A nanobody against 2-C-methyl-D-erythritol 2,4-cyclodiphosphate synthase

A glutamate projects from a helix of the target and hydrogen-bonds directly to the backbone of the nanobody's CDR2 loop. Around it lie aliphatic side chains, a histidine and several more acids. The target is 2-C-methyl-D-erythritol 2,4-cyclodiphosphate synthase from Bacillota, an enzyme of isoprenoid precursor synthesis.

Target sequence: MSNKFSLSAIGQDSHRFVSTDDEKPLVLGGLTFEAEQGLEGNSDADVLLHALTNAISGITCIPILGDIADELCLKHKITDSSAYLEIALADLAEAGYELAHISFTVQAKKPKFLPIIEDIRKSIAKIVDLPKEHVMLTATSGENLTEVARGAGIEAFCIITVVPLESESYNS

Starting nanobody: QVQLVESGGALVQPGGSLRLSCAASGFPSKLGYMRWYRQAPGKEREWVAGMASIRGTTSYEDSVKGRFTISRDDARNTVYLQMNSLKPEDTAVYYCNVERATDYWGQGTQVTVSS

Numbering runs sequentially along each chain rather than by an antibody scheme. All structures and binding changes here are computed by a model that judges each variant's interface, and none is measured.

At the start, that glutamate, Glu86, holds the backbone of the binder's Ser53 and Ile54. The binder's Tyr33 rests on target Leu72 and Ile78, while its Arg35, Arg55 and Arg100 form salt bridges with target Glu71, Asp80 and Glu94, respectively. Each round edits the incumbent, the best design so far, and a swap is carried forward only if its variant improves on it.

In round one, R100D with Y104L yields a binder predicted to grip the target less firmly than the incumbent. Both original CDR3 residues engage target Glu94, Arg100 by a salt bridge and Tyr104 by a hydrogen bond. Asp100 instead brings a negative charge up to that acid and drops the arginine's bond to the backbone of target Ala90, while Leu104 finds no lasting contact. Repulsion and lost bonds probably both contribute.

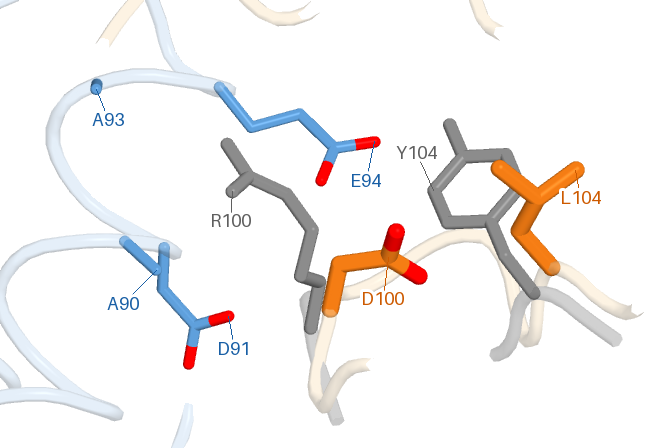
R100D and Y104L near target Ala90, Asp91 and Glu94, with old side chains gray, new ones orange and target residues blue. Only one of the repeated predictions is pictured each time, with dashes for its possible hydrogen bonds; a bond that most other predictions lack is treated as absent in the text.

Under Y33T and I54K, the modelled affinity moves sharply downward. Tyr33 in CDR1 covers target Leu72 and Ile78 and hydrogen-bonds to His76, and Ile54 in CDR2 leans on target Glu86 and Ile127. The variant cannot be placed reliably, so its contacts are unknown, but shrinking the ring and charging the isoleucine's position could each spoil nonpolar packing.

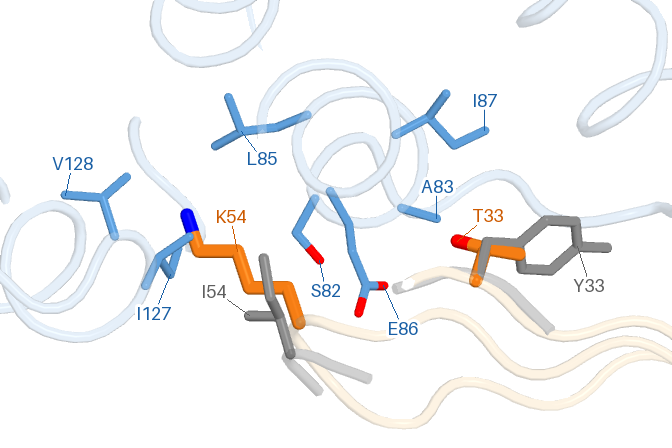
Y33T and I54K, with the variant laid onto the earlier pose, near target Glu86, Ile87 and Ile127.

Under I54V and Y104D, predicted affinity for the target goes down steeply, and no dependable binding mode emerges. Valine trims a carbon from the side chain that meets target Ile127, and aspartate puts an acid where the binder's Tyr104 bonds to target Glu94. The second swap looks harsher, though this round cannot separate them.

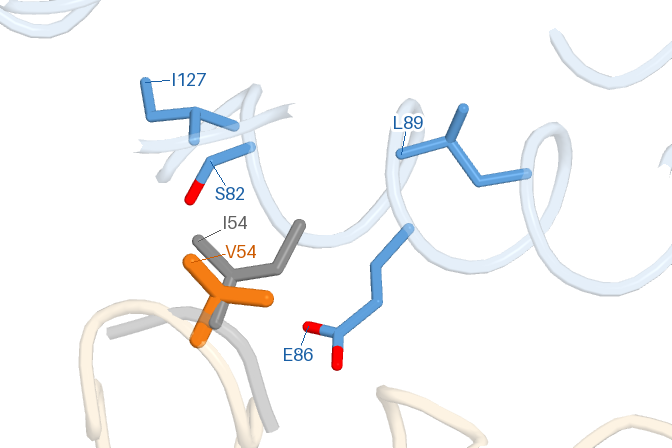
I54V beside target Glu86, Leu89 and Ile127.

If the binder is given R55Y and T57Y, it is expected to bind far worse. These CDR2 positions share target Asp80, with Arg55 supplying a salt bridge and Thr57 a hydrogen bond, and the arginine also reaches the backbone of target Gly30. Tyrosines add bulk and cannot replace the charge, which may be why the model settles on no convincing complex.

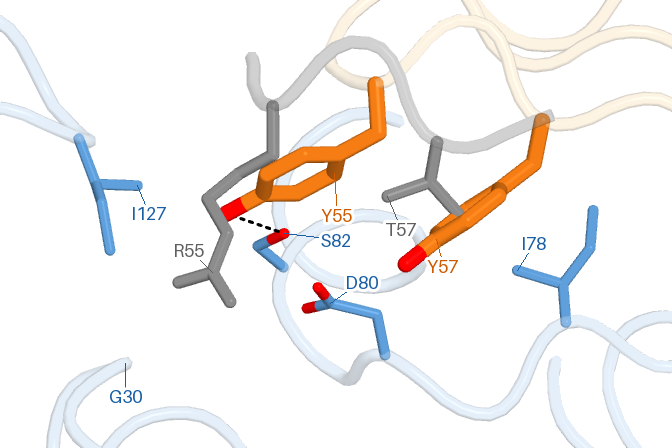
R55Y and T57Y around target Gly30, Ile78 and Asp80.

S29L with R35Y renders the binder much less potent in the prediction, leaving its position uncertain. In CDR1, Ser29 only grazes target Ala90 and Ala93, whereas Arg35 pairs with target Glu71 and lies against His76. Losing the salt bridge is an obvious suspect, but added bulk at position 29 could matter too.

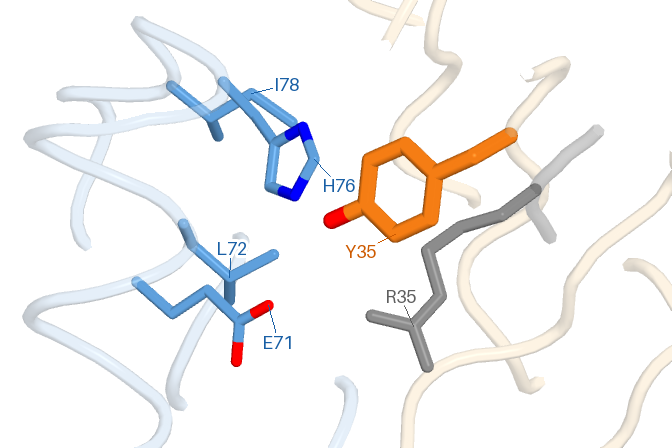
R35Y next to target Glu71, Leu72 and His76.

E99L yields a binder computed to grip about as firmly as the incumbent. Glu99 in CDR3 lies against target Ile87, and leucine keeps that contact while reaching target Leu72. Nearby, the binder's Ala101 gains target Ile62, but its Arg100 stops packing against target Glu94. The changes may offset one another, and the swap is not kept.

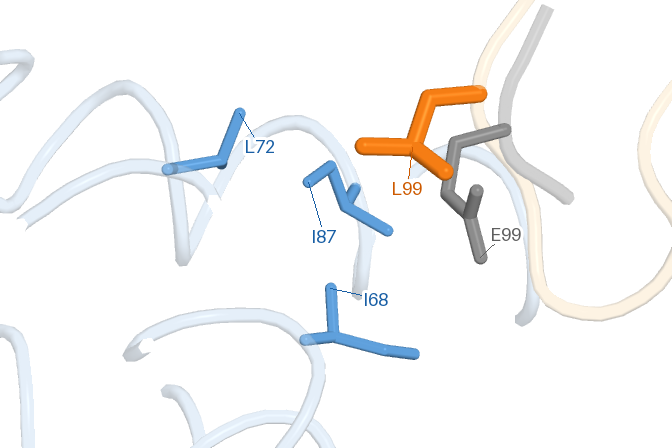
E99L among target Ile68, Leu72 and Ile87.

Under I54K and R100G, this binder's predicted affinity moves far downward. Lysine again brings charge to the position beside target Ile127, and glycine removes the whole side chain that ties CDR3 to target Ala90 and Glu94. With no trustworthy structure for the variant, either loss could be responsible.

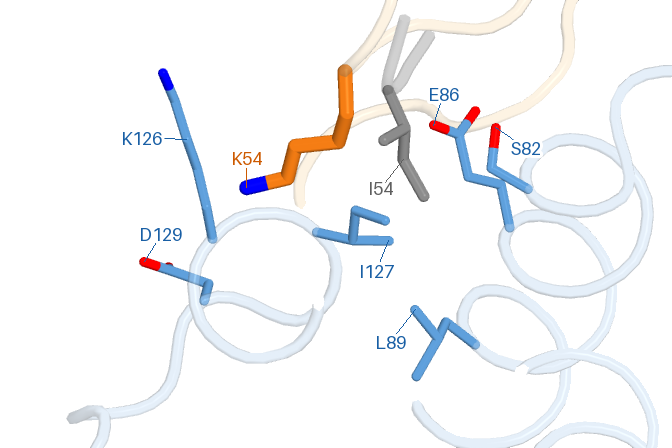
I54K near target Glu86, Lys126, Ile127 and Asp129.

Under S53G alone, computed affinity goes down. The backbone of the binder's Ser53 hydrogen-bonds to target Glu86, whereas Gly53 hardly meets that residue. Glycine has the backbone atoms to make the same bond, so the likely explanation is that a more flexible CDR2 presents them less well.

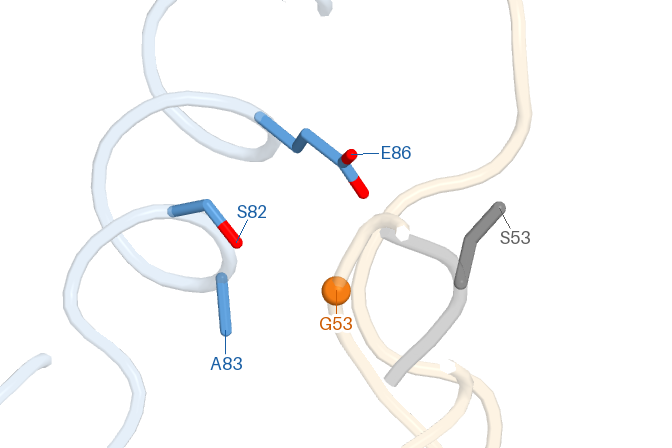
S53G, with the old binder laid onto the new pose, by target Ser82, Ala83 and Glu86.

Given Y33L and A52L, the binder is predicted to bind much worse, and its docking becomes unreliable. Leucine at position 33 gives up the ring that spans target Leu72 and Ile78. At position 52 it needs more room than the alanine that sits against target Ala83. The pair may leave a gap in one place and crowd another.

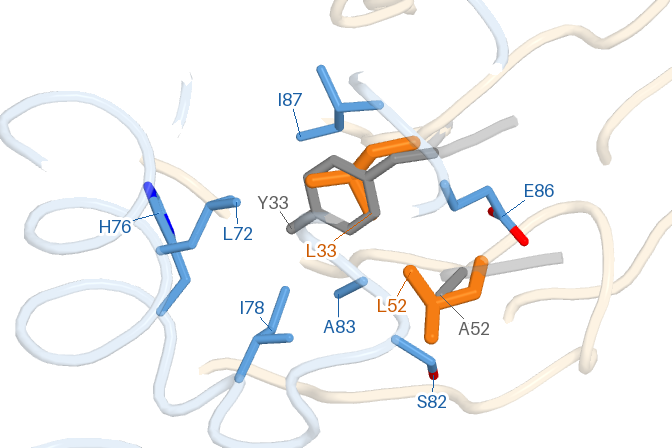
Y33L and A52L facing target Leu72, His76, Ile78 and Ala83.

G32L renders the modelled binder neither appreciably more nor less potent. This CDR1 position only brushes target Glu86 as either residue. The binder's Ser29, Leu31 and Ala101 gain packing against target Ala90, Leu89 and Ile62, respectively, while its Tyr33 loses the hydrogen bond to target His76. The leucine seems tolerated without net benefit, so glycine stays.

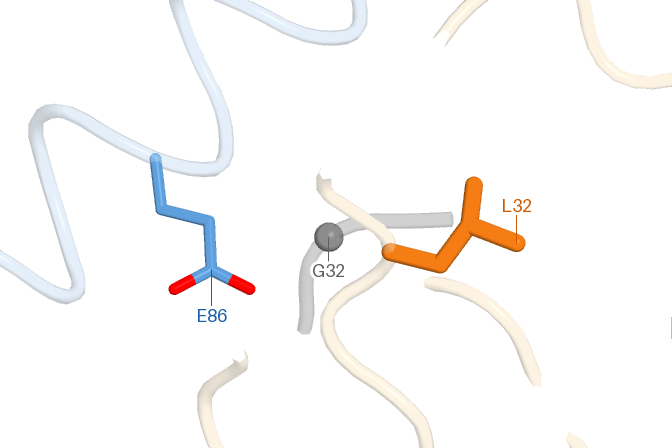
G32L beside target Glu86.

R55I yields a binder predicted to grip far less firmly, with no well-defined placement. Isoleucine can make neither the salt bridge to target Asp80 nor the hydrogen bond to the backbone of target Gly30. Because the swap comes alone, it is good evidence that the binder's Arg55 anchors the modelled interface.

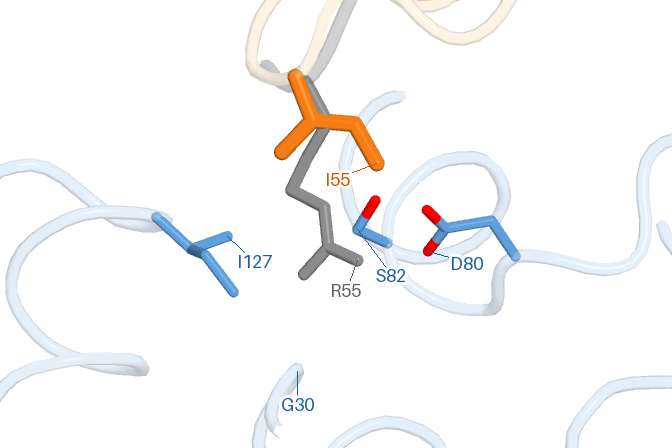
R55I near target Gly30, Asp80 and Ser82.

Under L31Y and Y33F, the predicted affinity moves upward, and this variant replaces the starting design as the incumbent. Leu31 in CDR1 has no consistent partner, but Tyr31 lies across target Glu86, Leu89 and Ala90. Phe33 gives up the hydroxyl's bond to target His76, keeps Leu72 and Ile78, and adds Ile87. The binder's Gly32 backbone now bonds to target Glu86 and its Pro28 meets target Ala93, although its Arg35 no longer packs against target His76. Broader aromatic coverage of the helix plausibly explains the gain, but neither swap can take the credit alone.

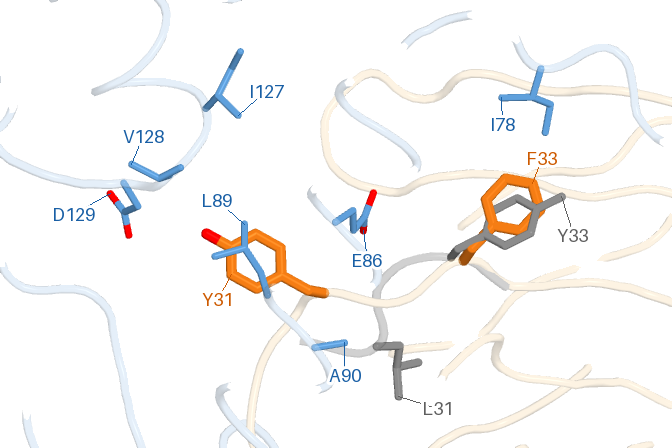
L31Y and Y33F with target Ile78, Glu86, Leu89 and Ala90.

Under S29I, expected affinity goes down a long way from the new incumbent. The binder's Ser29 merely skims target Ala90, Ala93 and Tyr170, and the variant has no credible docked structure, so the contacts do not explain so large a loss. A branched side chain may crowd the helix or distort CDR1, which would also fit the round containing S29L.

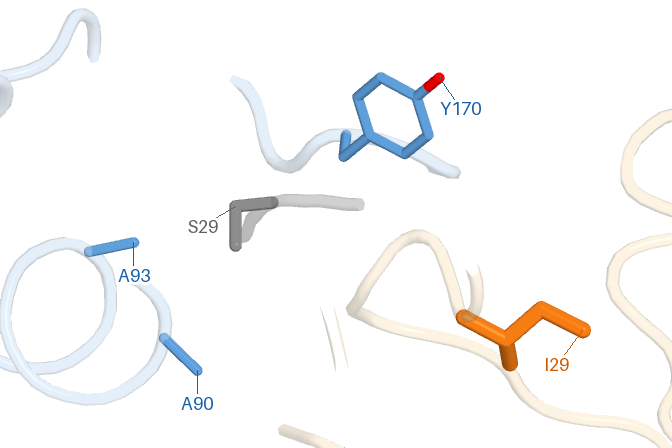
S29I, with the variant laid onto the earlier pose, near target Ala90, Ala93 and Tyr170.

If the binder is given S53R and A101F, the model expects it to bind worse. In the incumbent, Ser53 bonds to target Glu86 through both backbone and hydroxyl, and Arg53 retains only the backbone bond. In CDR3, Phe101 rests on target Ala90, abandoning the alanine's contact with target Ile62 and its backbone bond to Asp91. The binder's Arg100 shifts its packing, and its Pro28 leaves target Ala93 and Glu94, suggesting that the larger residues disturb the fit.

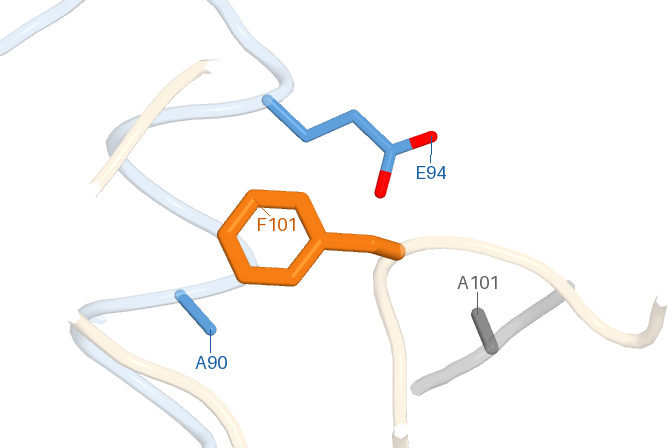
A101F, with the old binder laid onto the new pose, near target Ala90 and Glu94.

T57K renders the binder less potent by prediction. The binder's Thr57 hydrogen-bonds to target Asp80, while Lys57 simply lies against it and forms no salt bridge. A short, well-placed hydroxyl apparently serves this acid better than another positive charge alongside the binder's Arg55.

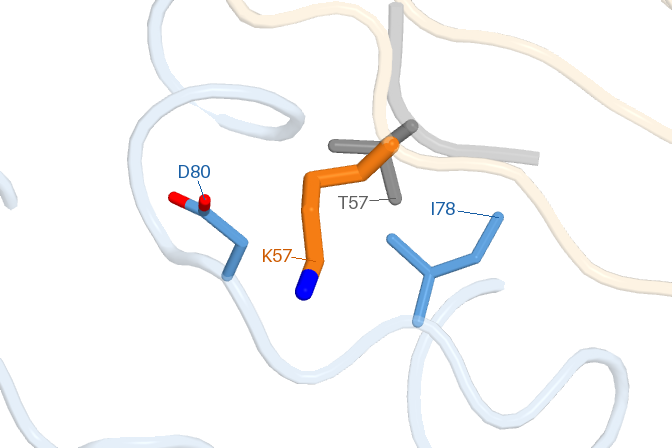
T57K beside target Ile78 and Asp80.

G26A with R100Y yields a binder computed to hold the target less firmly. Position 26 in CDR1 makes no persistent contact either way. Tyr100 loses the arginine's salt bridge to target Glu94 and finds no replacement, and the binder's Pro28 also slips off that end of the helix. New packing elsewhere, including binder Phe33 against target Ala83, does not compensate. The missing salt bridge is the likelier cause, though an effect of Ala26 on loop shape remains possible.

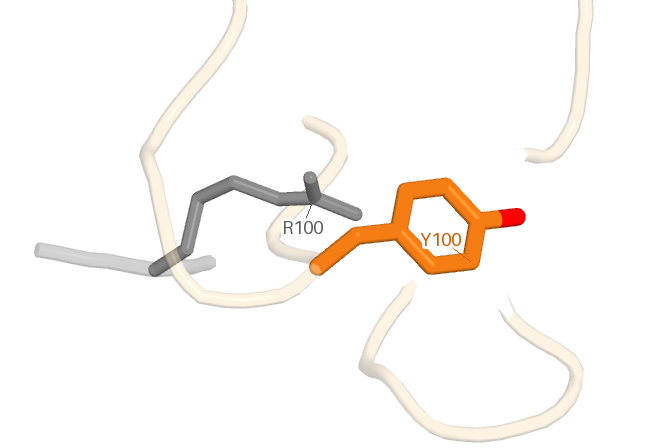
R100Y, with the old binder laid onto the new pose and no target residue close enough to draw.

Under E99L, now made alongside Tyr31 and Phe33, the predicted affinity moves upward, and the swap is kept. In this incumbent, Glu99 touches target Ile87 but also sits close to the like charge of target Glu71. Leucine removes that repulsion and contacts both Leu72 and Ile87 on the target, while the binder's Phe33 and Arg35 settle against target His76. The same swap is neutral in the starting design, where the close approach of the acids is not seen. Its value therefore seems to depend on its surroundings, perhaps including the less polar ring at position 33.

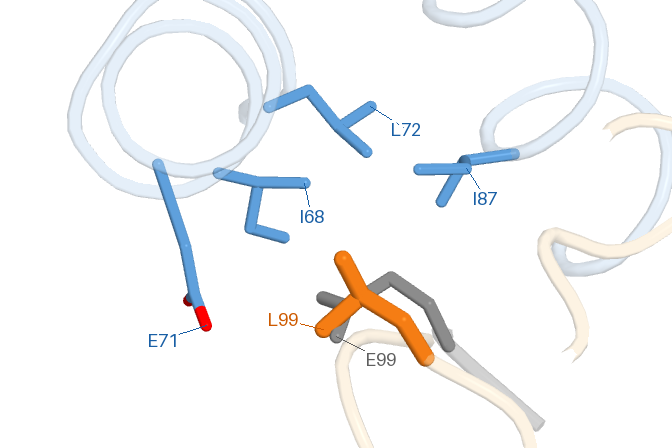
E99L among target Ile68, Glu71, Leu72 and Ile87.

The best design of the run carries L31Y, Y33F and E99L. It is predicted to bind far better than the starting nanobody, and its interface is modelled with confidence.

Final nanobody: QVQLVESGGALVQPGGSLRLSCAASGFPSKYGFMRWYRQAPGKEREWVAGMASIRGTTSYEDSVKGRFTISRDDARNTVYLQMNSLKPEDTAVYYCNVLRATDYWGQGTQVTVSS

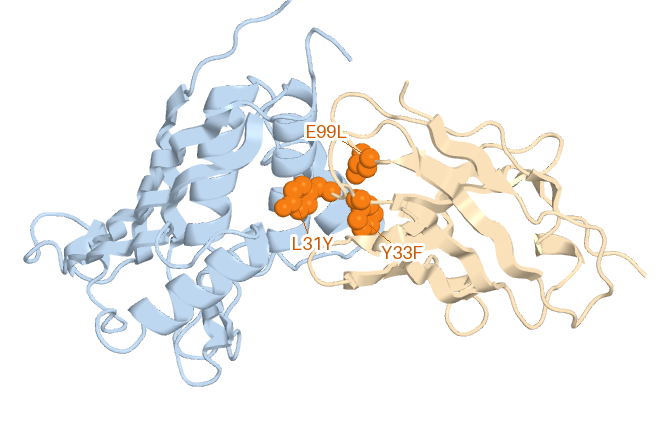
The whole final complex, with the target pale blue, the binder pale orange and the side chains from L31Y, Y33F and E99L as orange spheres.

For this target, the predictions favor a nonpolar center surrounded by partners for its acids. In the center, the binder's Phe33 and Leu99 together cover target Leu72, Ile78 and Ile87, and its aromatic Tyr31 extends the packing to target Leu89 and Ala90. Around them, they favor arginines at binder positions 35, 55 and 100, facing target Glu71, Asp80 and Glu94. The case is firmest for Arg55, since the others change only in paired swaps. Target Glu86 is held by the backbone of binder residues 32, 53 and 54, with Ile54 also resting on target Ile127. The hydroxyls of the binder's Ser53, Thr57 and Tyr104 add hydrogen bonds to the acids.

The predictions disfavor glycine at binder position 53, lysine at 57 and a bulky aliphatic residue at 29, and they suggest keeping acidic side chains away from target Glu71 and Glu94. On the weaker evidence of paired swaps, they also favor keeping the ring at 33, isoleucine at 54 and small side chains at 52 and 101.